# Side-chain changes in a nanobody against Salinisphaera SSPSH_002329

The site on UPF0125 protein SSPSH_002329 from Salinisphaera mixes nonpolar, amide and charged side chains across helix, strand and loop. A binder has to cover the nonpolar surface without stripping water from polar groups and leaving them unpaired. The binder here is a 116-residue nanobody. Nothing is assayed: all structures and effects on binding are a model's predictions.

Target sequence: MSESIDIEVVLALPDECLRRHIRLNTPASAAVALQASGLDRAYRERVGEDTPPLGVYGRKIKPDYLLKSGDRLEIYRPLTADPRQRRRARADARRRGETADSDGSSSG

Starting nanobody: QLQLVESGGGLVQAGGSMRLSCAASGTEGLIAMGWHRQAPGKQRELVAKIVDDATDYDDSVKGRFTISRDNTKNTVYLQMNSLKVEDTAVYYCAAYKLSSYKKPYWGQGTQVTVSS

Predicted starting complex, target first:
Amino acid sequence: MSESIDIEVVLALPDECLRRHIRLNTPASAAVALQASGLDRAYRERVGEDTPPLGVYGRKIKPDYLLKSGDRLEIYRPLTADPRQRRRARADARRRGETADSDGSSSG
Amino acid sequence: QLQLVESGGGLVQAGGSMRLSCAASGTEGLIAMGWHRQAPGKQRELVAKIVDDATDYDDSVKGRFTISRDNTKNTVYLQMNSLKVEDTAVYYCAAYKLSSYKKPYWGQGTQVTVSS
């Protein structure tokens, strides 16, 4: 029997803050917590993107990051609504080699 | 390689019940399974999802639909009660893996038609 942990998942939007408290069996990745909270759907509906930026205590994390009981998983807003954030996202995508949404050249 | 095999579906009278099943194979790294539906002329939308023991339902089906899982098999079920004509759609099994958690893998779809 695996142990379980309590996680809070938060999506902070300009006009509201959505919070969900969930209980997960360990090991519990950020991706599992996001999916279990249903806030991935809220993010897609409000933001129009599939892959939310995730963090714990203000630090960006990867989807496979393992959570501990009492952690707060933070879903960050996309950078498209803020020119400074938009500039950073382009720089970050270039560093990761992610240019798939530039000019639509990723058609299959 | 992940494969999803859906079963169930068909024609049912309004107020009736139906159970859908989806068996998954090749499930290494699987983190979630669920059901989406697509009504004629509409986009595919979430119906229900199960992640570990947690469930998430679209508001339109809460209290009428139940998602569950066989604890010894990678099979997920959708029990649909008190069916309405508005529930008419193609129902798709969805599965999410850690490596591609942003997009589900889809089953072939099964038609559910609710007649008045």
């Amino acid at each position: 029997m695996s142990e379980s942990i309590d996680i809070e998942v938060v999506l902070a939007l300009p006009d509201e803050c959505l919070r969900r408290h969930i209980r997960l069996n360990t090991p519990a990745s950020a991706a599992v917590a996001l999916q279990a909270s249903g806030l991935d759907r809220a993010y897609r509906e409000r933001v129009g993107e599939d892959t939310p930026p995730l963090g714990v205590y203000g630090r960006k994390i990867k989807p496979d990051y393992l959570l501990k009981s009492g952690d707060r998983l933070e879903i960050y807003r996309p950078l498209t609504a803020d020119p400074r954030q938009r500039r950073r996202a382009r720089a970050d995508a270039r560093r990761r080699g992610e240019t798939a949404d530039s000019d639509g050249s990723s058609s299959g | 390689q992940l494969q999803l095999v859906e079963s169930g579906g068909g024609l049912v009278q309004a107020g009736g019940s139906m159970r859908l099943s989806c068996a998954a194979s090749g499930t290494e790294g699987l983190i979630a399974m669920g059901w989406h539906r697509q009504a004629p002329g509409k986009q595919r939308e979430l119906v229900a999802k199960i992640v570990d023991d947690a469930t998430d339902y679209d508001d339109s089906v809460k209290g009428r639909f139940t998602i569950s899982r066989d604890n010894t098999k990678n099979t997920v079920y959708l029990q649909m009660n008190s069916l309405k004509v508005e529930d008419t759609a193609v129902y798709y099994c969805a599965a999410y893996k850690l490596s591609s958690y942003k997009k589900p893998y889809w089953g072939q779809g099964t038609q559910v038609t609710v007649s008045s």

Numbering runs sequentially along each chain and follows no antibody scheme. Each design is built on and compared with the working design, the best one so far.

## Asp56Ser + Leu98Ile

Binder Asp56 lies in CDR2 and Leu98 in CDR3. Their partners are unknown because the starting nanobody cannot be placed reliably on the target. After Asp56Ser + Leu98Ile, the binder is predicted to bind more loosely. Its placement is also uncertain, so contacts offer no explanation, and the start remains the working design.

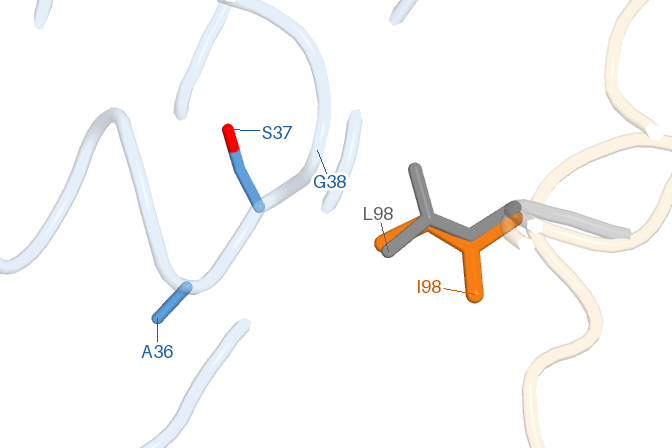
Leu98Ile is shown near target Ala36, Ser37 and Gly38, with the old binder laid onto the new pose, the old side chain gray, the new one orange and target residues blue. Each close-up shows one of several predicted models, with close polar atoms joined by dashes; only those that persist from model to model count as bonds in the text.

## Asp52Arg + Asp56Asn

These changes replace two acidic CDR2 residues whose contacts are unresolved. As far as predicted binding goes, the pair is detrimental and is dropped. No dependable pose emerges to suggest which change is responsible.

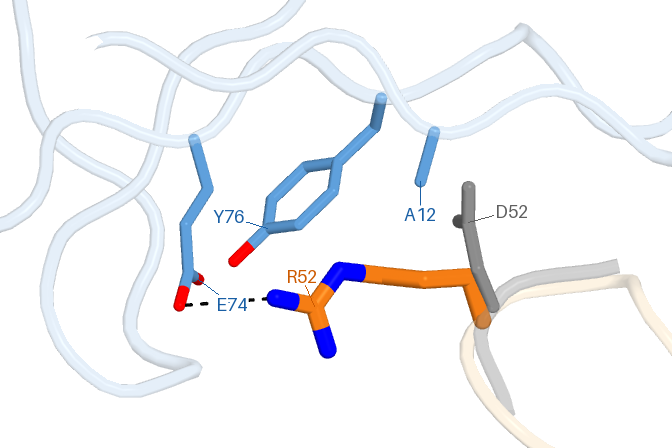
Asp52Arg is shown near target Ala12, Glu74 and Tyr76, with the old binder laid onto the new pose.

## Lys102Asn

CDR3 Lys102, with no established partners, becomes a shorter, neutral amide. The variant is predicted to bind more strongly than the working design and replaces it. A credible pose now appears, with Asn102 hydrogen bonding to target Gln35 and the Asp50 backbone and resting against target Asp50 and Pro52. A compact polar group may fit here better than a long, charged one.

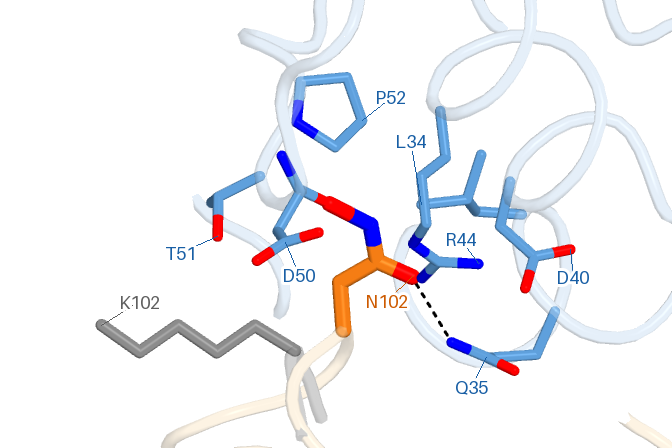
Lys102Asn is shown with target Gln35, Asp50 and Pro52.

## Asp52Gln + Leu98Ile

Binder Asp52 hydrogen bonds to the side chain and backbone of target Asn25, while binder Leu98 lies against target Pro63 and Asp64. The double mutant is expected to bind more avidly than the working design, and both changes are carried forward. Gln52 keeps the backbone bond and contacts target Leu24, Asn25 and Val32, while Ile98 keeps leucine's partners. Glutamine's longer reach may help, although this design cannot separate the two changes.

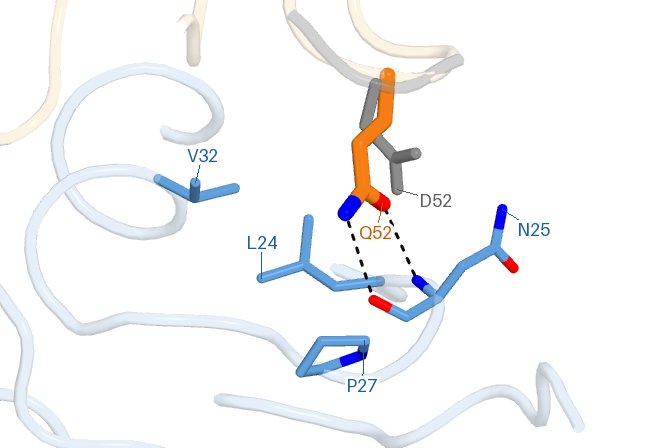
Asp52Gln is shown with target Leu24, Asn25, Pro27 and Val32.

## Ile31Phe + Gln52Asp

CDR1 Ile31 sits against target Ala31 and Val32, and binder Gln52 spans target Leu24, Asn25 and Val32. After these changes, the binder is predicted to bind more loosely, so neither is kept. Phe31 adds contact with target Gln35, but Asp52 only grazes target Leu24 and Asn25, and binder Ile98 loses target Pro63. These losses may outweigh anything the ring adds.

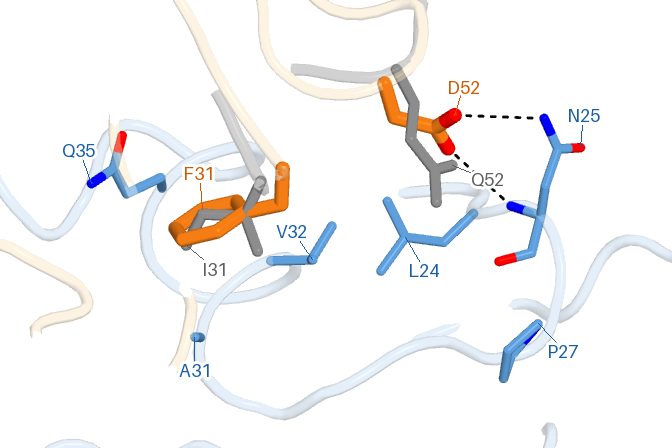
Ile31Phe + Gln52Asp is shown with target Leu24, Asn25, Ala31, Val32 and Gln35.

## Ala54Ile

CDR2 Ala54 makes only glancing contact with target Ala36. For modelled binding, Ala54Ile is beneficial, and it joins the working design. Ile54 reaches Ile22 on a target strand, probably burying nonpolar surface that a methyl group leaves exposed.

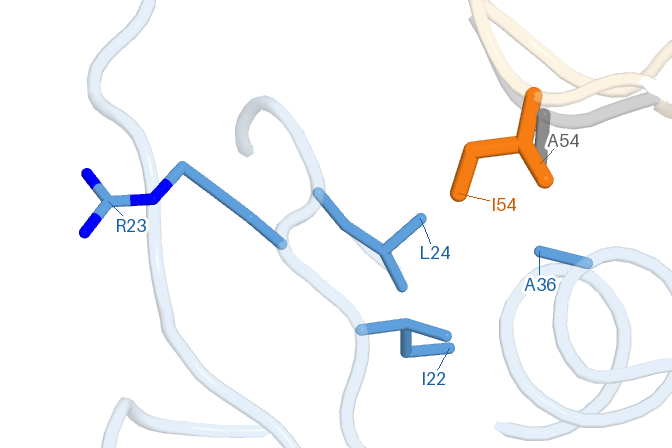
Ala54Ile is shown with target Ile22, Arg23, Leu24 and Ala36.

## Val51Leu + Asn102Leu

CDR2 Val51 rests on target Gln35 and Ala36, while binder Asn102 by now only brushes target Arg44, Asp50 and Thr51. The variant is computed to bind far less strongly than the working design and is set aside. Leu51 adds target Val32, and Leu102 meets target Leu34, Asp40, Thr51 and Pro52, so wider contact is no guarantee of improvement. Crowding at the helix or covering the target's Asp40 charge with hydrocarbon could be responsible.

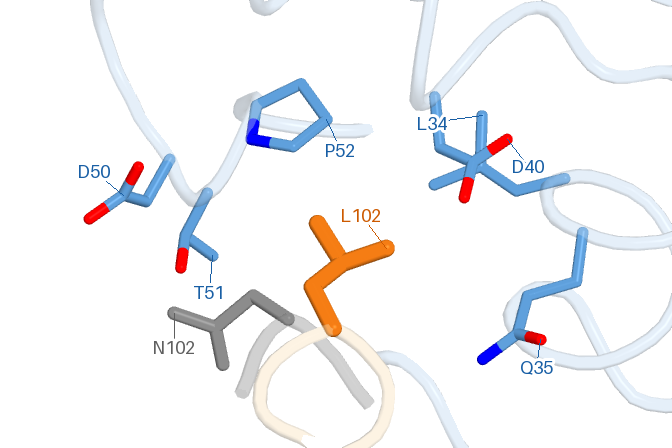
Asn102Leu is shown with target Leu34, Asp40, Thr51 and Pro52.

## Ala32Tyr

CDR1 Ala32 scarcely reaches target Gln35. The Ala32Tyr mutant is expected to bind less avidly than the working design, so alanine stays. Tyr32 lies against target Gln35 and hydrogen bonds to it, but binder Tyr101 loses contact with target Leu54. The large ring may gain its own contact by disturbing CDR3.

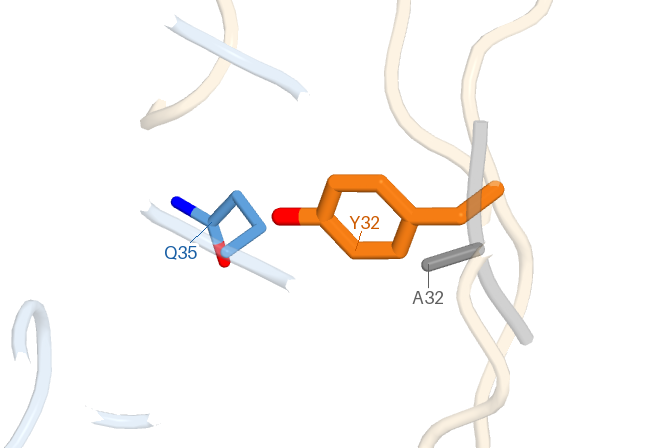
Ala32Tyr is shown with target Gln35.

## Val51Phe

Binder Val51 fits against the target helix at Gln35 and Ala36. After Val51Phe, the binder is predicted to bind much more loosely, and valine is retained. The variant can no longer be placed with confidence, which suggests too little room here for an aromatic ring.

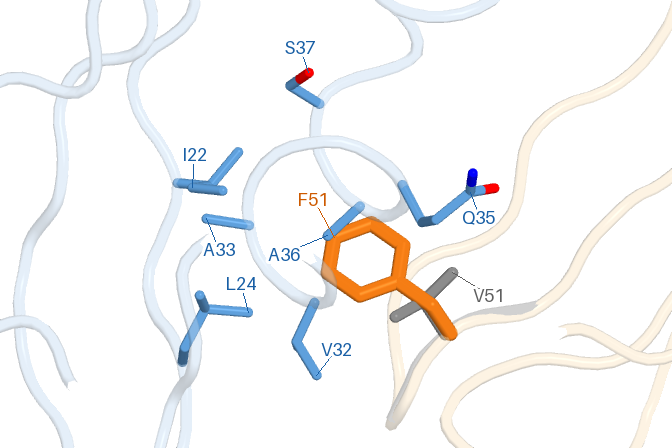
Val51Phe is overlaid on the earlier pose near target Leu24, Val32, Gln35 and Ala36.

## Gln52Asp

Binder Gln52 touches target Leu24, Asn25 and Val32 and bonds to the Asn25 backbone. In terms of predicted binding, Gln52Asp alone is detrimental and is not kept. Asp52 bonds to both the backbone and side chain of target Asn25 but gives up Leu24 and Val32, although binder Val51 picks up the latter. Glutamine's reach and neutrality seem to be worth more than the added hydrogen bond.

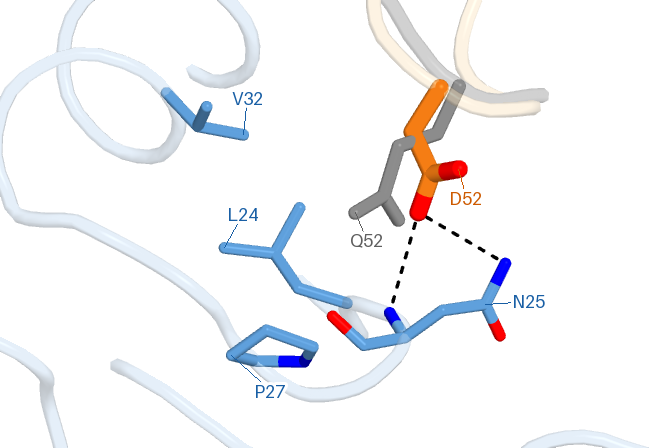
Gln52Asp is shown with target Leu24, Asn25, Pro27 and Val32.

## Ala32Ser

This change adds a hydroxyl to binder Ala32, which is in marginal contact with target Gln35. The variant is expected to bind about as strongly as the working design, which stays unchanged. Ser32 hydrogen bonds to target Gln35, perhaps only repaying the cost of taking both groups out of water.

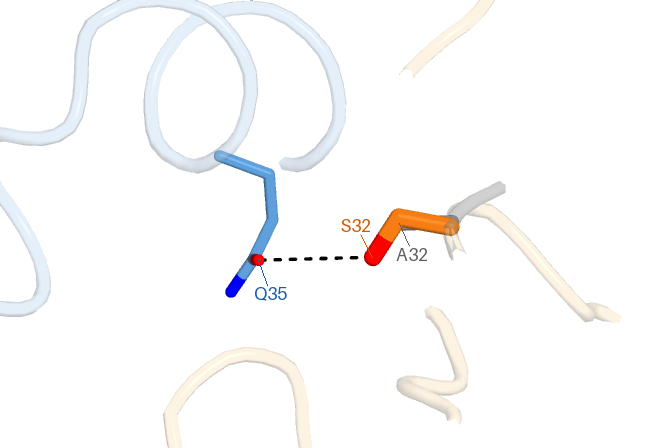
Ala32Ser is shown with target Gln35.

## Lys49Thr

CDR2 Lys49 forms a salt bridge with target Asp40 and hydrogen bonds to the side chain and backbone of target Gln35. The Lys49Thr mutant is computed to bind less avidly than the working design, so lysine stays. Thr49 makes no lasting contact with the target, presumably because it lacks both the length and the charge.

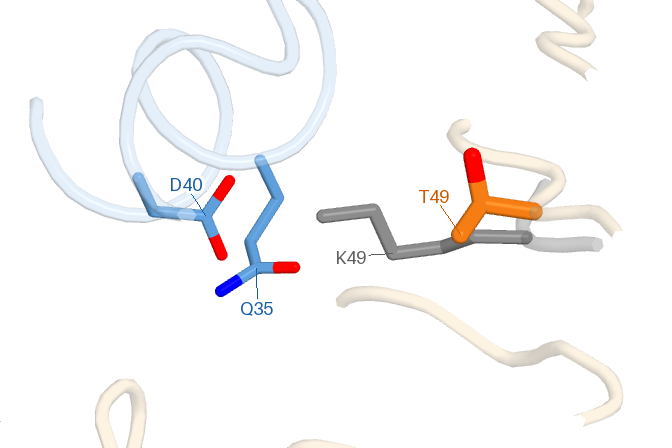
Lys49Thr is shown with target Gln35 and Asp40.

## Gln52Phe + Ile98His

Binder Gln52 bonds to the target strand at Asn25, and binder Ile98 covers target Pro63 and Asp64. With both replaced, the binder is predicted to bind far more loosely, and the pair is discarded. No reliable pose remains. Phenylalanine cannot make glutamine's hydrogen bond and histidine is more polar than isoleucine, so either may contribute.

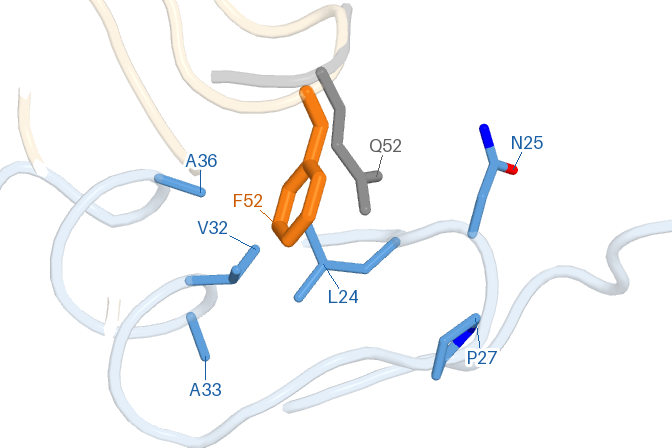
Gln52Phe is overlaid on the earlier pose near target Leu24, Asn25 and Val32.

## Ile98Leu + Lys103Ser

In CDR3, Ile98 contacts target Pro63 and Asp64, whereas Lys103 has no consistent target partner. As far as computed binding goes, the pair is roughly neutral, and the working design stands. Leu98 keeps the same partners and Ser103 stays unengaged, while binder Tyr101 loses its packing against target Pro52. Position 98 appears to accept either aliphatic isomer, unless the changes offset each other.

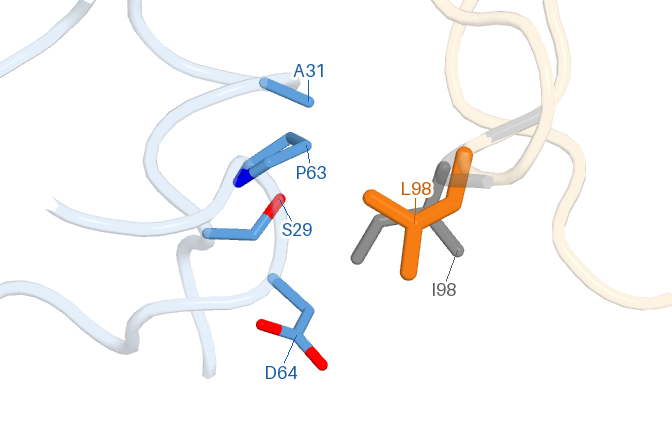
Ile98Leu is shown with target Ser29, Ala31, Pro63 and Asp64.

## Tyr96His

CDR3 Tyr96 leans on target Gln35. The histidine variant is predicted to bind about as strongly as the working design, which keeps tyrosine. His96 makes the same contact, suggesting that a smaller ring suffices and the hydroxyl adds little.

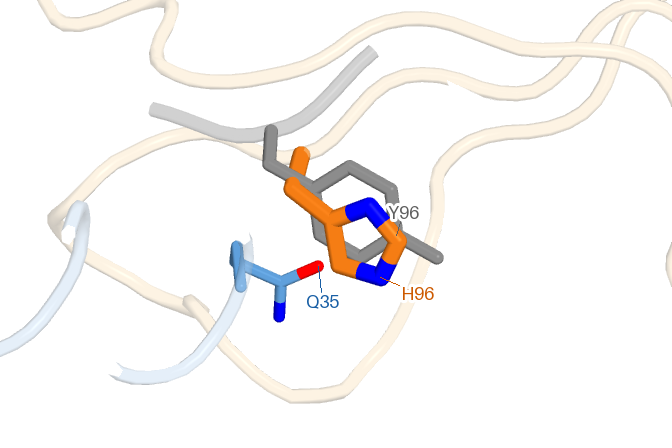
Tyr96His is shown with target Gln35.

## Gln52Thr

Binder Gln52 links Leu24 and Asn25 on the target strand with Val32 on its helix. The Gln52Thr mutant is expected to bind far less avidly than the working design and is dropped. Thr52 merely skims target Val32 and loses the backbone hydrogen bond. Although polar, this short, branched side chain apparently cannot reach the strand.

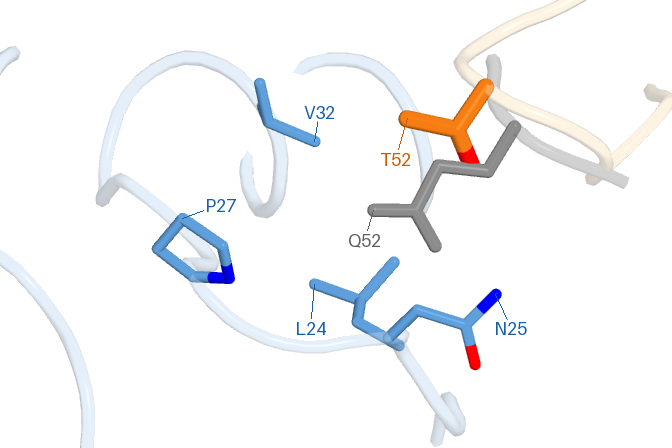
Gln52Thr is shown with target Leu24, Asn25, Pro27 and Val32.

## Lys49Thr + Ile98Tyr

Binder Lys49 engages target Gln35 and Asp40, and binder Ile98 meets target Pro63 and Asp64. After both changes, the binder is computed to bind much more loosely, and neither is adopted. Its position on the target becomes uncertain. The decline exceeds that of Lys49Thr alone, suggesting that a bulky ring at position 98 adds a penalty in this background.

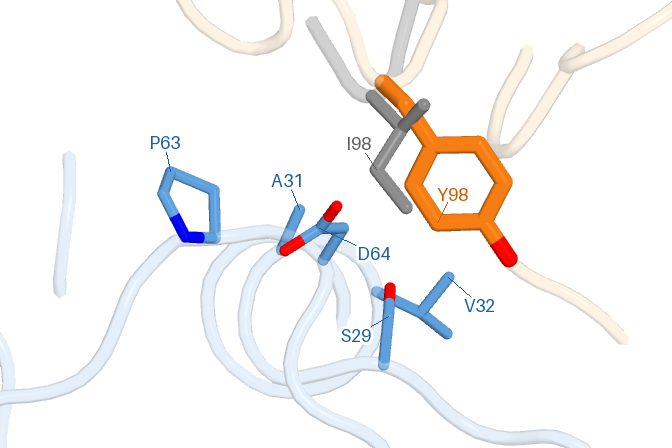
Ile98Tyr is shown with target Ala31, Val32, Pro63 and Asp64.

## Val51Pro + Tyr101His

Binder Val51 contacts target Gln35 and Ala36. CDR3 Tyr101 nestles among target Ala31, Leu34, Thr51, Pro52, Leu54 and Pro63, hydrogen bonding to the Pro52 backbone and, through its own backbone, to target Gln35. For predicted binding, the pair is strongly detrimental and is rejected. The variant has no trustworthy pose. Proline may distort CDR2 and histidine may underfill the tyrosine's pocket, but their effects cannot be separated.

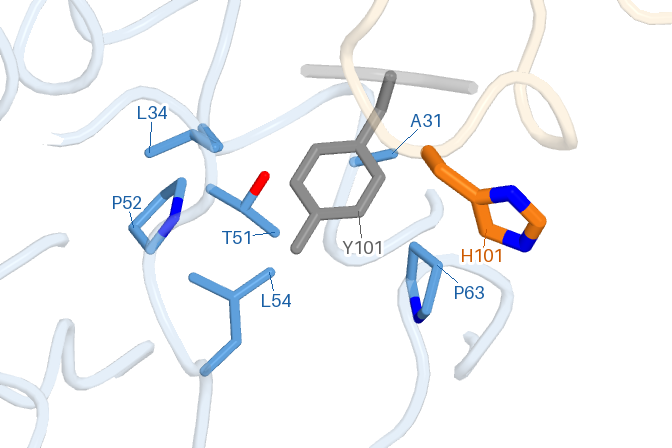
Tyr101His is overlaid on the earlier pose near target Leu34, Pro52, Leu54 and Pro63.

## Asp56Arg

This change reverses the charge of binder Asp56, which forms a salt bridge with target Arg41. The variant is expected to bind far less strongly than the working design, so aspartate stays. Its contacts cannot be resolved, but repulsion between the two arginines is a plausible cause.

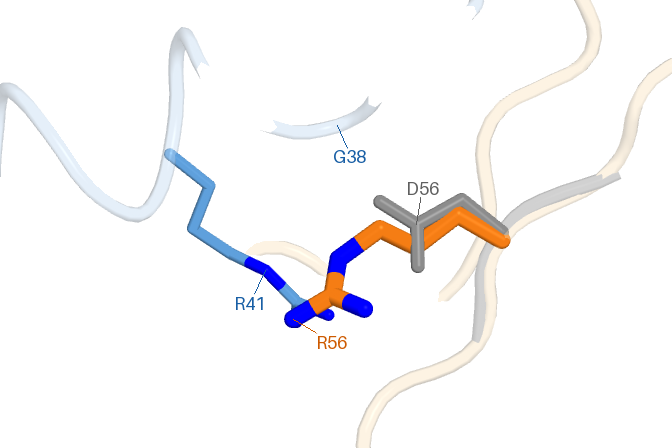
Asp56Arg is overlaid on the earlier pose near target Gly38 and Arg41.

## Asp52Gln + Ala54Ile + Leu98Ile + Lys102Asn

The best design in the series carries these four changes and is predicted to bind far better than the start. Its interface is modelled with moderate confidence.

Final nanobody: QLQLVESGGGLVQAGGSMRLSCAASGTEGLIAMGWHRQAPGKQRELVAKIVQDITDYDDSVKGRFTISRDNTKNTVYLQMNSLKVEDTAVYYCAAYKISSYNKPYWGQGTQVTVSS

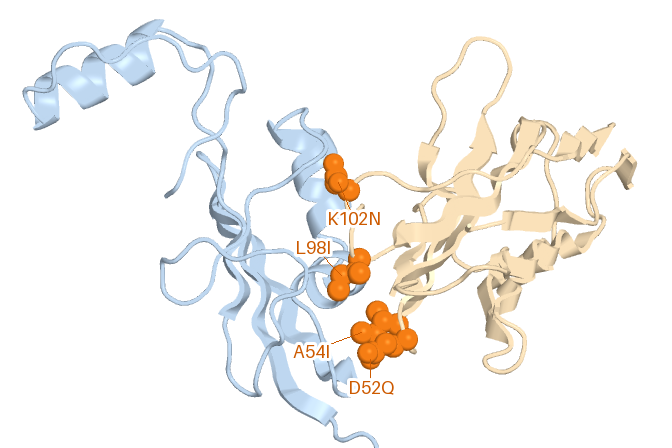
The whole final complex is shown with the target pale blue, the binder pale orange and the side chains that differ from the start as orange spheres.

## What the target wants from a binder

The predictions favor a CDR2 that matches the target's charges: Lys49 faces target Asp40 and Gln35, while Asp56 and Asp58 pair with target Arg41, which binder framework Leu46 also touches. They favor a compact valine at binder position 51 against the helix, a long neutral amide at 52 reaching the backbone of target Asn25, and a larger aliphatic group at 54 against target Ile22.

In CDR3, Tyr101 makes the broadest modelled contact, though it is never changed alone, and asparagine is preferred to lysine at 102. Isoleucine or leucine appears to suit position 98, and tyrosine or histidine position 96. In CDR1, Ile31 covers target Ala31 and Val32, and binder position 32 is best kept small.

The predictions argue against aromatic bulk at binder positions 32 and 51, shorter side chains at 49 and 52, and positive charge at 56. An added hydrogen bond or contact is not enough in itself, particularly when it costs packing elsewhere.